# A minibinder interface on Staphylococcus aureus lumazine synthase

The surface that the binder covered on 6,7-dimethyl-8-ribityllumazine synthase from Staphylococcus aureus consisted of two helical segments and an adjoining loop, with exposed hydrophobic side chains bordered by charged ones. All structures and binding effects described here were computed rather than measured, and may be mistaken.

Target sequence: MNFEGKLIGKDLKVAIVVSRFNDFITGRLLEGAKDTLIRHDVNEDNIDVAFVPGAFEIPLVAKKLASSGNYDAIITLGCVIRGATSHYDYVCNEVAKGVSKVNDQTNVPVIFGILTTESIEQAVERAGTKAGNKGAEAAVSAIEMANLLKSIKA

Starting 89-residue minibinder: SARLDELRREVRRLAALARRALRRYARTGDPRFRRALVRFVNQLFDAKDDLYDLVQAGQPGADEERRRVIRIIARLLRRLQEAERRLRQ

The two are predicted to dock like this:
């Protein structure tokens, strides 16, 4: 038996956690995610958005939403760009671990839609194009994972 | 092509408007100028997407212009980060 998640978002409820830091980038990711969800039949009224200050705060809010019982999937959107210091690696590791822990602790898929790039140019390239928008990619994964988990009954 | 030339002119106009909004925001901290900058940068992103369509259609020069828009956006964002660090003091 092959378990496969269909890309049909009808009746799915999705929450998006998006960081305000680098909002010129994360805003484009949010638009890409919302557009993609709607194009896959997710009702706009079934999409909730939570804004957090920075990527570091994403896992806390994602856990609260995932644990609420209200959502079929959580999408996390953020942008972390390498600077002159080692803060980049620290933030990226903590956010990735935090999102991973929420997946392990809940029955709700939490999708990692956070850009971690070596430059602003790379982040700009990965935002705002349909083929390369990380938020759009995360939305497809959220629909697939939500449906996949529903197909695997306990 | 006429569409590529139109986009080049639009990018030039938007970049100038964005730079002006950024200077005013950096000087004053007035959030109205930051909101204006957001609008102009979003329109630059839209131009980048339109240029991507021209690249996919094989239009000569479109990829060079698309990459130039990416550099314009990136420079604006670097300057904004610098301005916001100073304004938080």
């Amino acid at each position: 038996m092959n378990f496969e998640g269909k890309l049909i978002g009808k009746d799915l409820k999705v929450a998006i956690v998006v960081s305000r830091f680098n909002d010129f980038i994360t805003g484009r990711l949010l638009e890409g995610a919302k557009d993609t969800l709607i194009r896959h039949d997710v009702n706009e009224d079934n999409i909730d958005v939570a804004f957090v200050p920075g990527a570091f705060e994403i896992p806390l809010v994602a856990k609260k939403l995932a644990s609420s019982g209200n959502y079929d999937a959580i999408i996390t959107l953020g942008c972390v760009i390498r600077g002159a210091t080692s803060h980049y690696d620290y933030v990226c590791n903590e956010v990735a671990k935090g999102v991973s822990k929420v997946n392990d602790q809940t029955n709700v898929p939490v999708i990692f839609g956070i850009l971690t790039t070596e430059s602003i140019e790379q982040a700009v390239e990965r935002a705002g194009t349909k083929a390369g928008n990380k938020g759009a990619e995360a939305a497809v994964s959220a629909i697939e994972m939500a449906n996949l988990l529903k197909s695997i009954k306990a | 092509s006429a569409r590529l030339d139109e986009l080049r002119r639009e990018v030039r106009r938007l970049a100038a408007l964005a730079r002006r909004a950024l200077r005013r925001y950096a000087r004053t901290g007035d959030p109205r100028f930051r909101r204006a900058l957001v609008r102009f940068v979003n329109q630059l992103f839209d131009a980048k997407d339109d240029l991507y369509d021209l690249v996919q259609a094989g239009q000569p020069g479109a990829d060079e212009e698309r990459r130039r828009v990416i550099r314009i956006i990136a420079r604006l964002l670097r300057r904004l980060q610098e301005a916001e660090r100073r304004l938080r003091q």

At the outset, the binder's second and third helices lay across target Phe24, Ile25, Ile120 and Val124, and formed salt bridges with target Asp23, Arg28, Glu121 and Glu125. Helix 2 also reached the target loop from Thr129 to Ala131. A script chose the mutations, and each variant was made from, and compared with, the best design so far. Residues belong to the binder unless identified as the target's.

## The hydrophobic patch and its borders

With Leu77→Phe and Arg78→Leu, both in helix 3, predicted affinity stayed about the same. The ring at 77 still touched target Phe24 and Ile120, but exchanged target Ile25 for target Asn22 and Ile81. Leu78 gave up the salt bridge to target Glu121 and only grazed target Ile120. Neither mutation was kept.

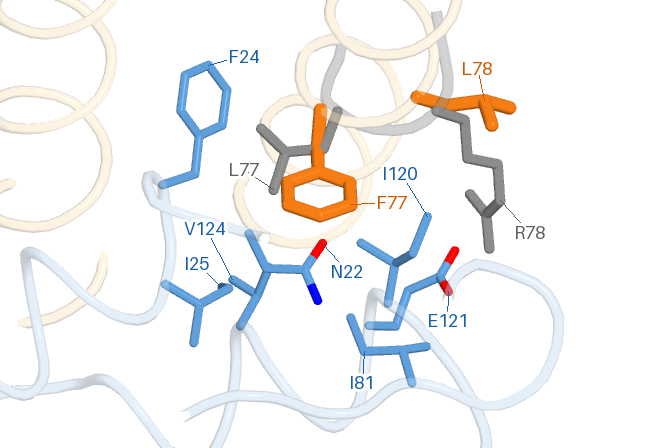
Leu77→Phe and Arg78→Leu, with old side chains in gray, new ones in orange and target residues, including Phe24, Ile120 and Glu121, in blue. Here and below, any dashes link polar atoms that lie close in one sampled model; the text goes by what most predictions agree on, which may be fewer bonds.

The helix 2 variant Val38→Ile, Asp46→Gln and Asp49→Gln scored level with the starting design and was set aside. Ile38 rested on target Phe24 as valine had. Both aspartate salt bridges to target Arg28 disappeared, perhaps offset by hydrogen bonds from Gln49 to the target backbone at Lys130 and Ala131.

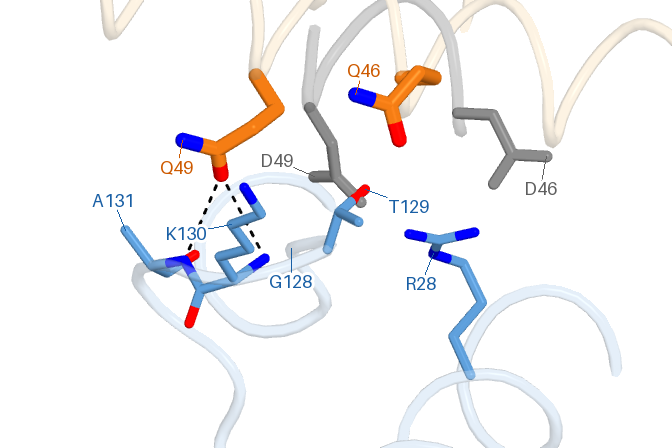
Asp46→Gln and Asp49→Gln beside target Arg28, Thr129, Lys130 and Ala131.

Together, Val38→Gly, Lys48→Leu and Leu80→Lys were expected to enhance affinity, and all three were carried forward. In helix 2, Leu48 lay against target Thr129, whereas lysine had touched target Val124. Gly38 scarcely reached target Phe24, but Arg34 now leaned on that ring, and Lys80 in helix 3 maintained leucine's contact with it. Removing a charge from the edge of a hydrophobic patch may have helped, although no mutation was tested alone.

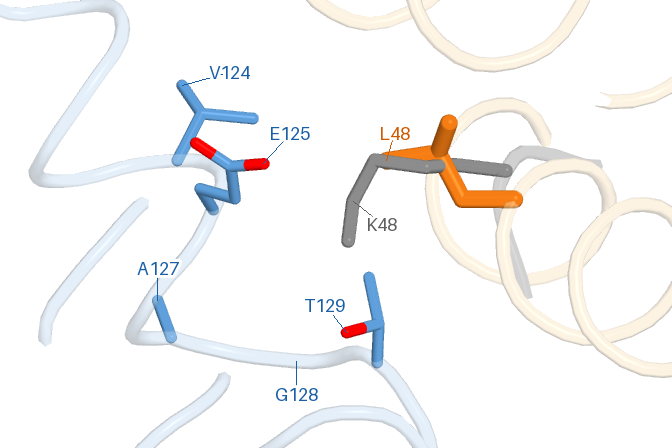
Lys48→Leu near target Val124, Gly128 and Thr129.

Phe45→Tyr, Asp49→Ser and Arg78→Leu left the modelled interaction essentially unchanged and were not retained. Tyr45 preserved the aromatic packing of helix 2 and added a hydrogen bond to the backbone of target Val124, while Ser49 bonded to target Thr129. These gains may have been balanced by the loss of salt bridges from Asp46 to target Arg28 and from Arg78 to target Glu121.

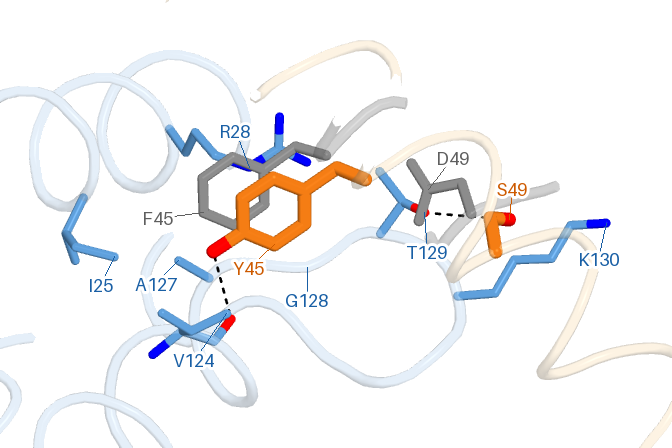
Phe45→Tyr and Asp49→Ser with target Arg28, Val124, Thr129 and Lys130.

The variant carrying Tyr52→Trp, Ala74→Lys and Lys80→Tyr was predicted to bind far more weakly and was discarded. The new aromatic residues kept their predecessors' partners. In helix 3, however, Ala74 had sat against target Ile120 and Glu121, and the longer lysine extended to target Val124 and Glu125. Although it formed a salt bridge there, Arg66 lost its own, and Ile70 came away from target Glu121 and Val124. Crowding of a closely fitted region was a plausible cause.

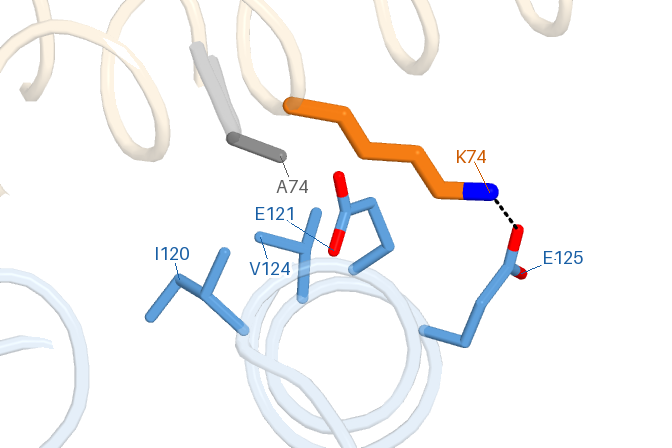
Ala74→Lys facing target Ile120, Glu121, Val124 and Glu125.

## Helix 2 and the surrounding scaffold

Ala36→Arg with Asn42→Gly made no appreciable difference to predicted binding, and the pair was dropped. Position 36 had no stable contact with the target in either form. Asn42 had only brushed target Arg28, and glycine hydrogen-bonded to that residue through its backbone, an interaction that requires no side chain.

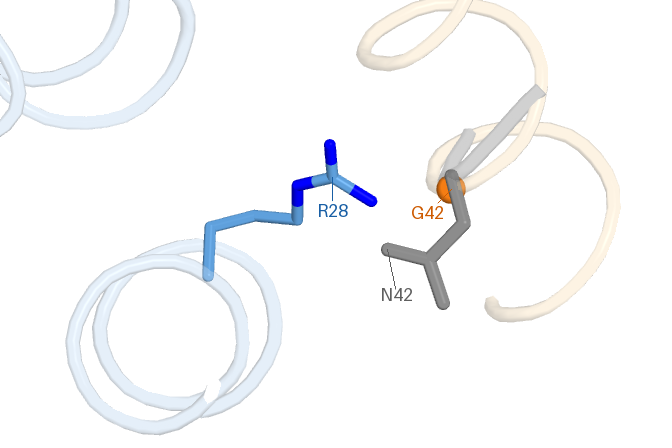
Asn42→Gly next to target Arg28.

After Val41→Phe and Tyr52→Glu, the design scored about the same, so neither was adopted. Phenylalanine met target Phe24 as valine had, while Arg34 lost its hold on that ring. Glu52 touched target Thr129 in place of target Lys130 and Ala131. The salt bridge from Arg66 to target Glu125 also vanished, here without a net penalty, and Lys80 gained one with target Asp23.

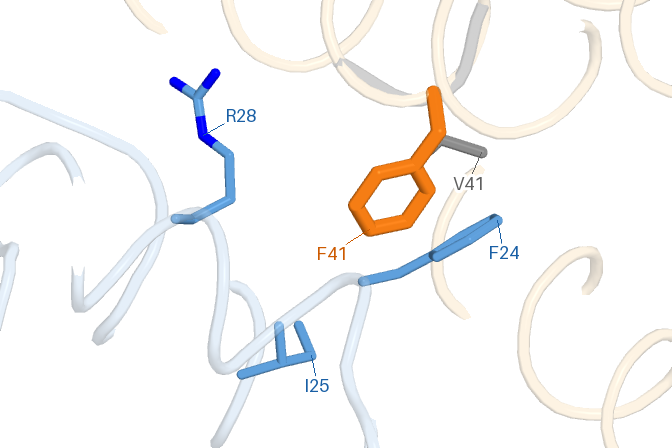
Val41→Phe beside target Phe24, Ile25 and Arg28.

Leu17→Ala, Gln56→Glu and Leu87→Arg, one in each helix, were expected to leave affinity much as it was and were not kept. None of these positions engaged the target consistently before or after mutation. Asp49 gained hydrogen bonds to target Thr129, with no evident benefit.

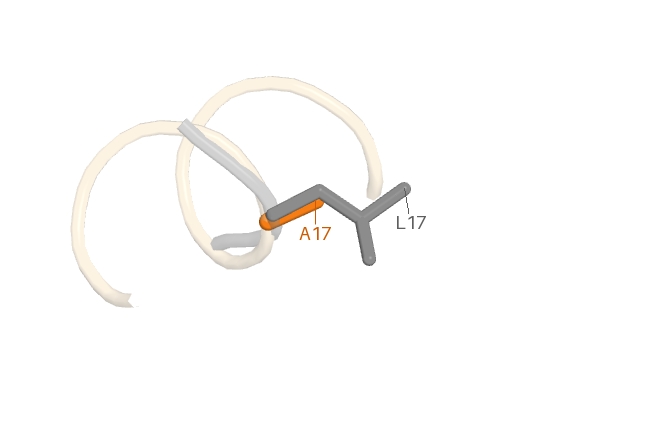
Leu17→Ala, with no target residue near enough to be drawn.

The modelled interface neither improved nor deteriorated with Asp49→Met and Arg66→Tyr, which were also left behind. Methionine replaced a hydrogen bond to the backbone of target Lys130 with packing along target Gly128 and Lys130. Tyr66, in helix 3, hydrogen-bonded to target Glu125 instead of forming a salt bridge, and also touched target Thr129. Uncharged side chains thus seemed acceptable at both sites.

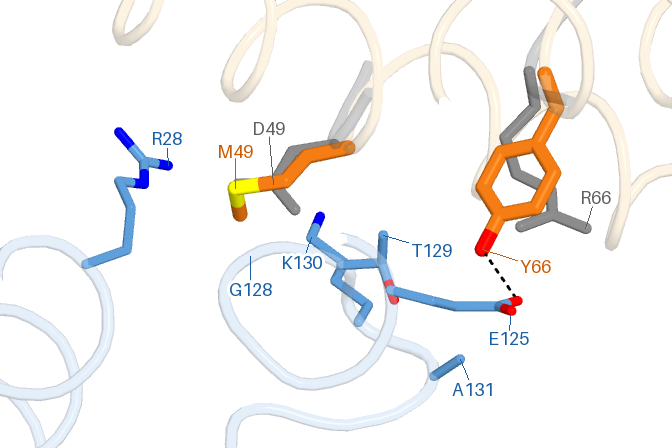
Asp49→Met and Arg66→Tyr around target Glu125, Gly128, Thr129 and Lys130.

## The core over target Phe24 and Val124

Val41→Asn, Ile70→Asn and Ala74→Ile made the modelled interaction much weaker and were rejected. Asn41 stayed on target Phe24 and bonded to its backbone. Ile70 had covered target Glu121, Val124 and Glu125, whereas the polar asparagine hardly reached this surface. Ile74 kept alanine's partners, but Leu77 lost target Ile120, and Arg66 its salt bridge. As with Lys74, a larger residue at 74 accompanied poorer packing at 70, suggesting that helix 3 needed a close hydrophobic fit, though the individual effects could not be separated.

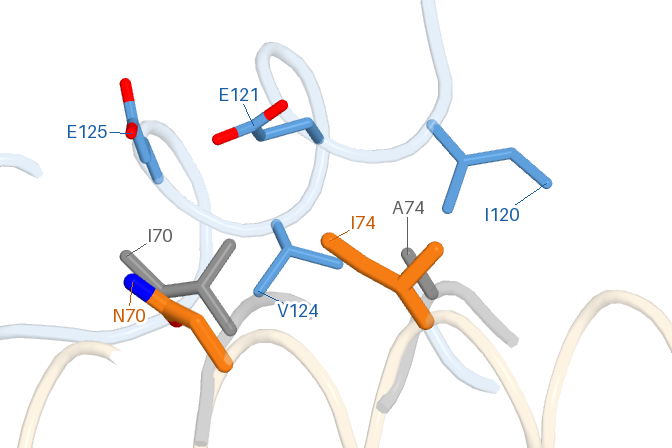
Ile70→Asn and Ala74→Ile opposite target Ile120, Glu121, Val124 and Glu125.

Combining Phe45→Arg with Gln81→Leu was expected to reduce affinity, and the variant went no further. Phe45 had lain against target Arg28, Val124 and Gly128. Arginine found hydrogen bonds to the target backbone but placed a positive charge beside target Arg28, which lost its salt bridge with Asp46. Ile70 also parted from target Val124, and Leu81 in helix 3 could not reproduce glutamine's hydrogen bond to target Asn22. Repulsion and lost contacts may both have contributed.

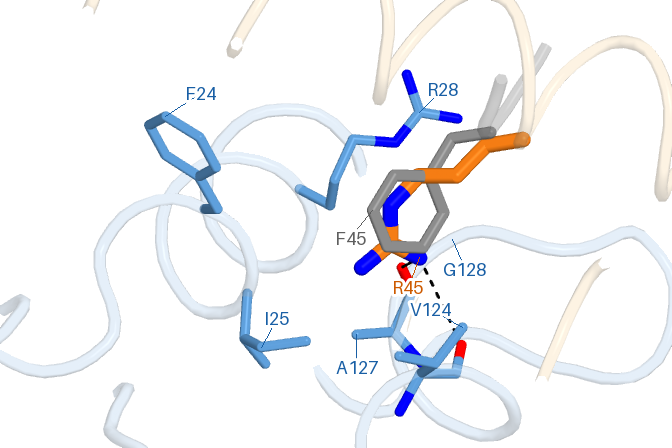
Phe45→Arg among target Arg28, Val124, Ala127 and Gly128.

Gly38→Ala, Leu48→Met and Lys80→Leu scored on a par with the best design so far, which remained in place. Ala38 and Leu80 both contacted target Phe24, while Arg34 withdrew from it. Met48 kept leucine's contact with target Thr129 and added target Val124. Since restoring Leu80 and a small side chain at 38 cost nothing overall, the earlier gain may have owed most to a nonpolar residue at 48.

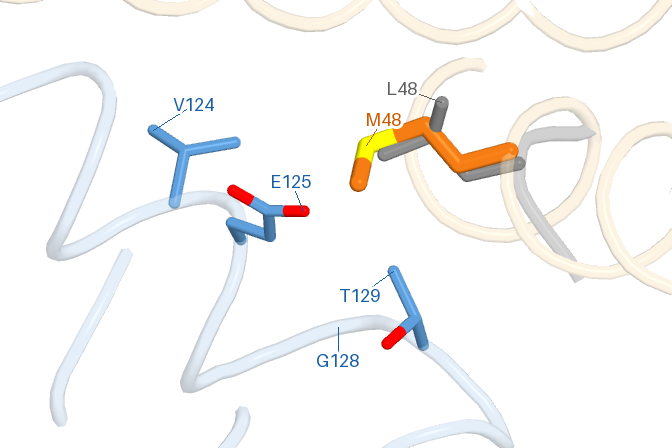
Leu48→Met near target Val124 and Thr129.

## The charged rim and the target loop

With Asp30→Asn, Asp49→Glu and Arg66→Met, the design was predicted to bind slightly more tightly and became the best design so far. Asp49 had contacted target Lys130, whereas the longer glutamate formed a salt bridge with target Arg28. Met66 relinquished the bridge to target Glu125 and found no lasting partner, and position 30, in a binder loop, had none before or after. The new charge pair was a possible, unisolated source of the small gain.

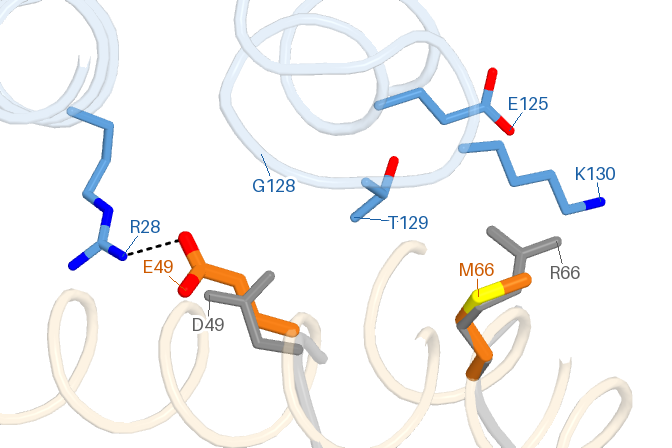
Asp49→Glu and Arg66→Met with target Arg28, Glu125 and Lys130.

Arg34→Lys, Asn42→Ala and Met66→Trp caused the modelled interface to deteriorate and were discarded. Lys34 preserved the helix 2 contacts with target Asp23 and Phe24, and Trp66 added packing against target Glu125 and Thr129. However, position 42 lost the backbone hydrogen bond it had by then formed with target Arg28, Tyr52 left target Thr129, and Glu84 approached the similarly charged target Asp23. Any of these changes might have outweighed the added packing.

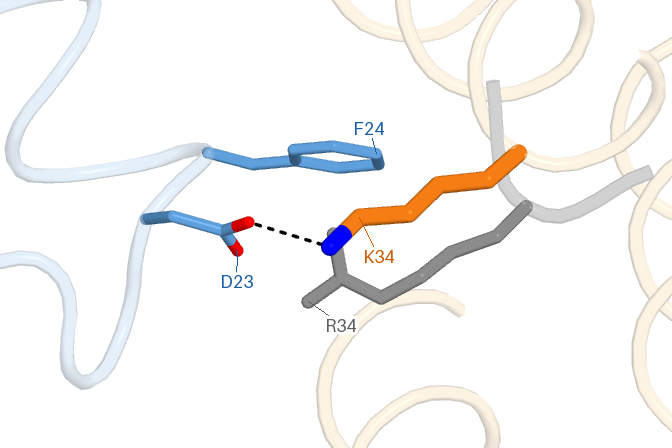
Arg34→Lys beside target Asp23 and Phe24.

For Gly38→Ala, Glu49→Asp and Lys80→Leu, predicted affinity hardly moved, and none was carried forward. Asp49 retained the salt bridge to target Arg28 while also reaching target Thr129 and the backbone of target Lys130, so glutamate's extra length appeared dispensable. Ala38 and Leu80 again settled on target Phe24 as Arg34 left it.

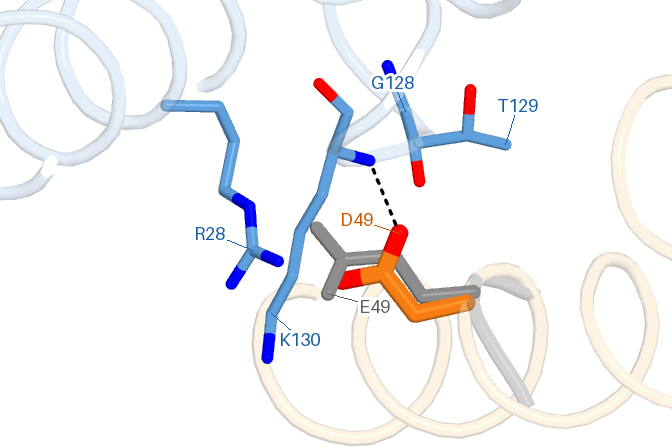
Glu49→Asp near target Arg28, Thr129 and Lys130.

Glu49→Tyr and Ile73→Glu produced a modelled interaction of similar strength and were not adopted. Tyrosine traded the salt bridge with target Arg28 for packing along target Gly128 to Lys130 and a hydrogen bond to target Asn133. Glu73 in helix 3 still touched target Val124, presumably through its methylene groups, and Arg67 gained a salt bridge to target Glu125.

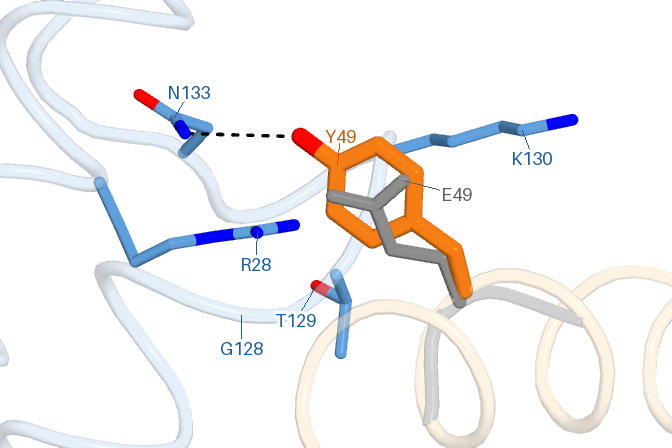
Glu49→Tyr with target Arg28, Thr129, Lys130 and Asn133.

When Glu49→Tyr came instead with Asn42→Glu and Lys80→Met, the variant scored below the best design so far and was dropped. Tyr49 again left target Arg28 for the loop, now without bonding to target Asn133. Glu42 replaced the backbone hydrogen bond to target Arg28 with a salt bridge, and Met80 remained on target Phe24. These contacts did not clearly explain the decline.

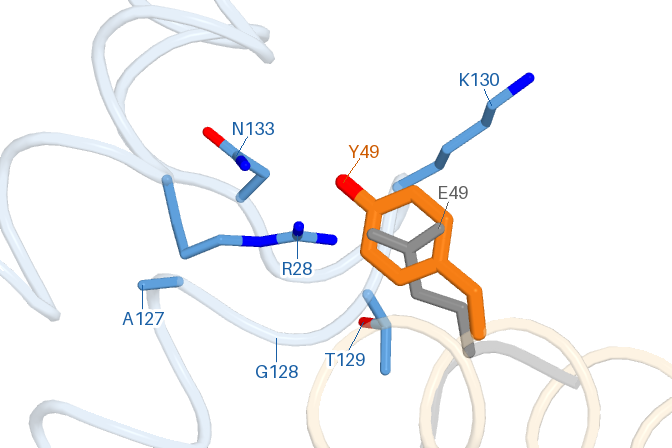
Glu49→Tyr alongside target Arg28, Ala127, Gly128, Thr129 and Lys130.

Tyr52→Asp and Arg75→Asp were expected to enhance affinity slightly, and both were kept. Like tyrosine, Asp52 touched target Thr129 and bonded to the backbone of target Lys130, but it also bonded to that of target Ala131. Glu49 and Asp53 now lay against target Lys130. A short carboxylate may have suited the loop's backbone amides and nearby lysine. Position 75 in helix 3 made no persistent target contact, although its charge reversal could have acted at a distance.

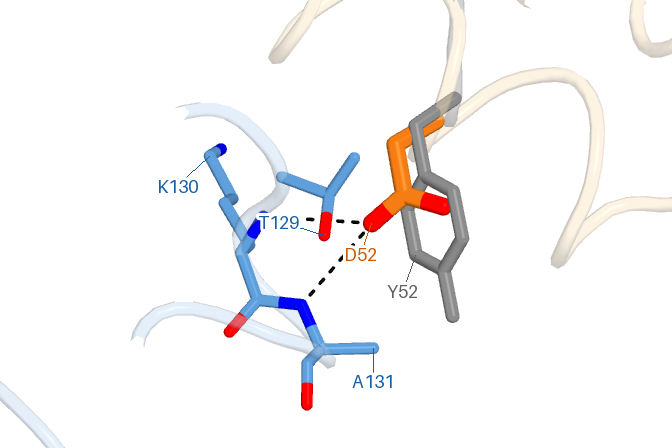
Tyr52→Asp against target Thr129, Lys130 and Ala131.

## The interface as a whole

This last variant was the best overall, with a confidently modelled interface, and was predicted to bind far more tightly than the starting design. It carried Asp30→Asn, Val38→Gly, Lys48→Leu, Asp49→Glu, Tyr52→Asp, Arg66→Met, Arg75→Asp and Leu80→Lys.

Final sequence: SARLDELRREVRRLAALARRALRRYARTGNPRFRRALGRFVNQLFDALEDLDDLVQAGQPGADEEMRRVIRIIADLLRRKQEAERRLRQ

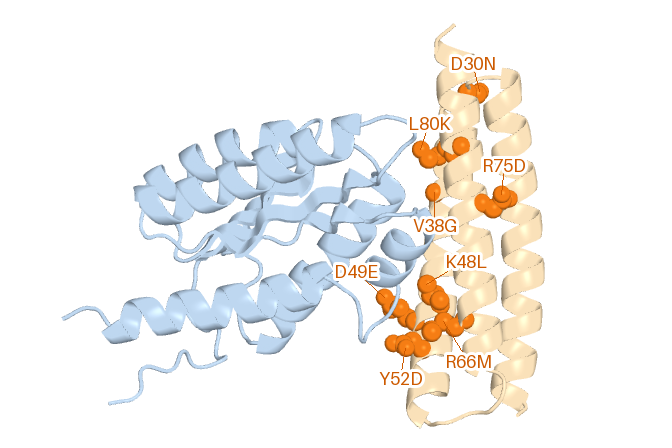
The final complex, with the target in pale blue, the binder in pale orange and side chains that differ from the start as orange spheres.

The predictions favored a hydrophobic core that was present from the beginning: Leu37, Val41 and Leu77 around target Phe24, an aromatic residue at 45 against target Arg28 and Val124, and Ile70 with a small Ala74 along the target helix from Ile120 to Glu125. At its edge, they favored nonpolar leucine or methionine at 48.

Around that core, the best design complemented the target's charges. Asp46 and Glu49 paired with target Arg28, Asp53 with target Lys130, Arg34 with target Asp23, and Arg78 with target Glu121, while Asp52 bonded to the loop backbone. This rim appeared more forgiving, since position 49 accepted acidic, polar and nonpolar residues, and several salt bridges were exchanged without predicted cost.

Because mutations always came in groups, the features to avoid remained inferences. The largest predicted losses accompanied bulk at 74 together with lost packing at 70. Smaller ones accompanied a positive charge at 45 beside target Arg28, or loss of the backbone hydrogen bond from position 42 to that arginine. Overall, the predictions favored preserving the close fit of helix 3 while presenting acidic side chains from helix 2 to target Arg28 and the neighboring loop.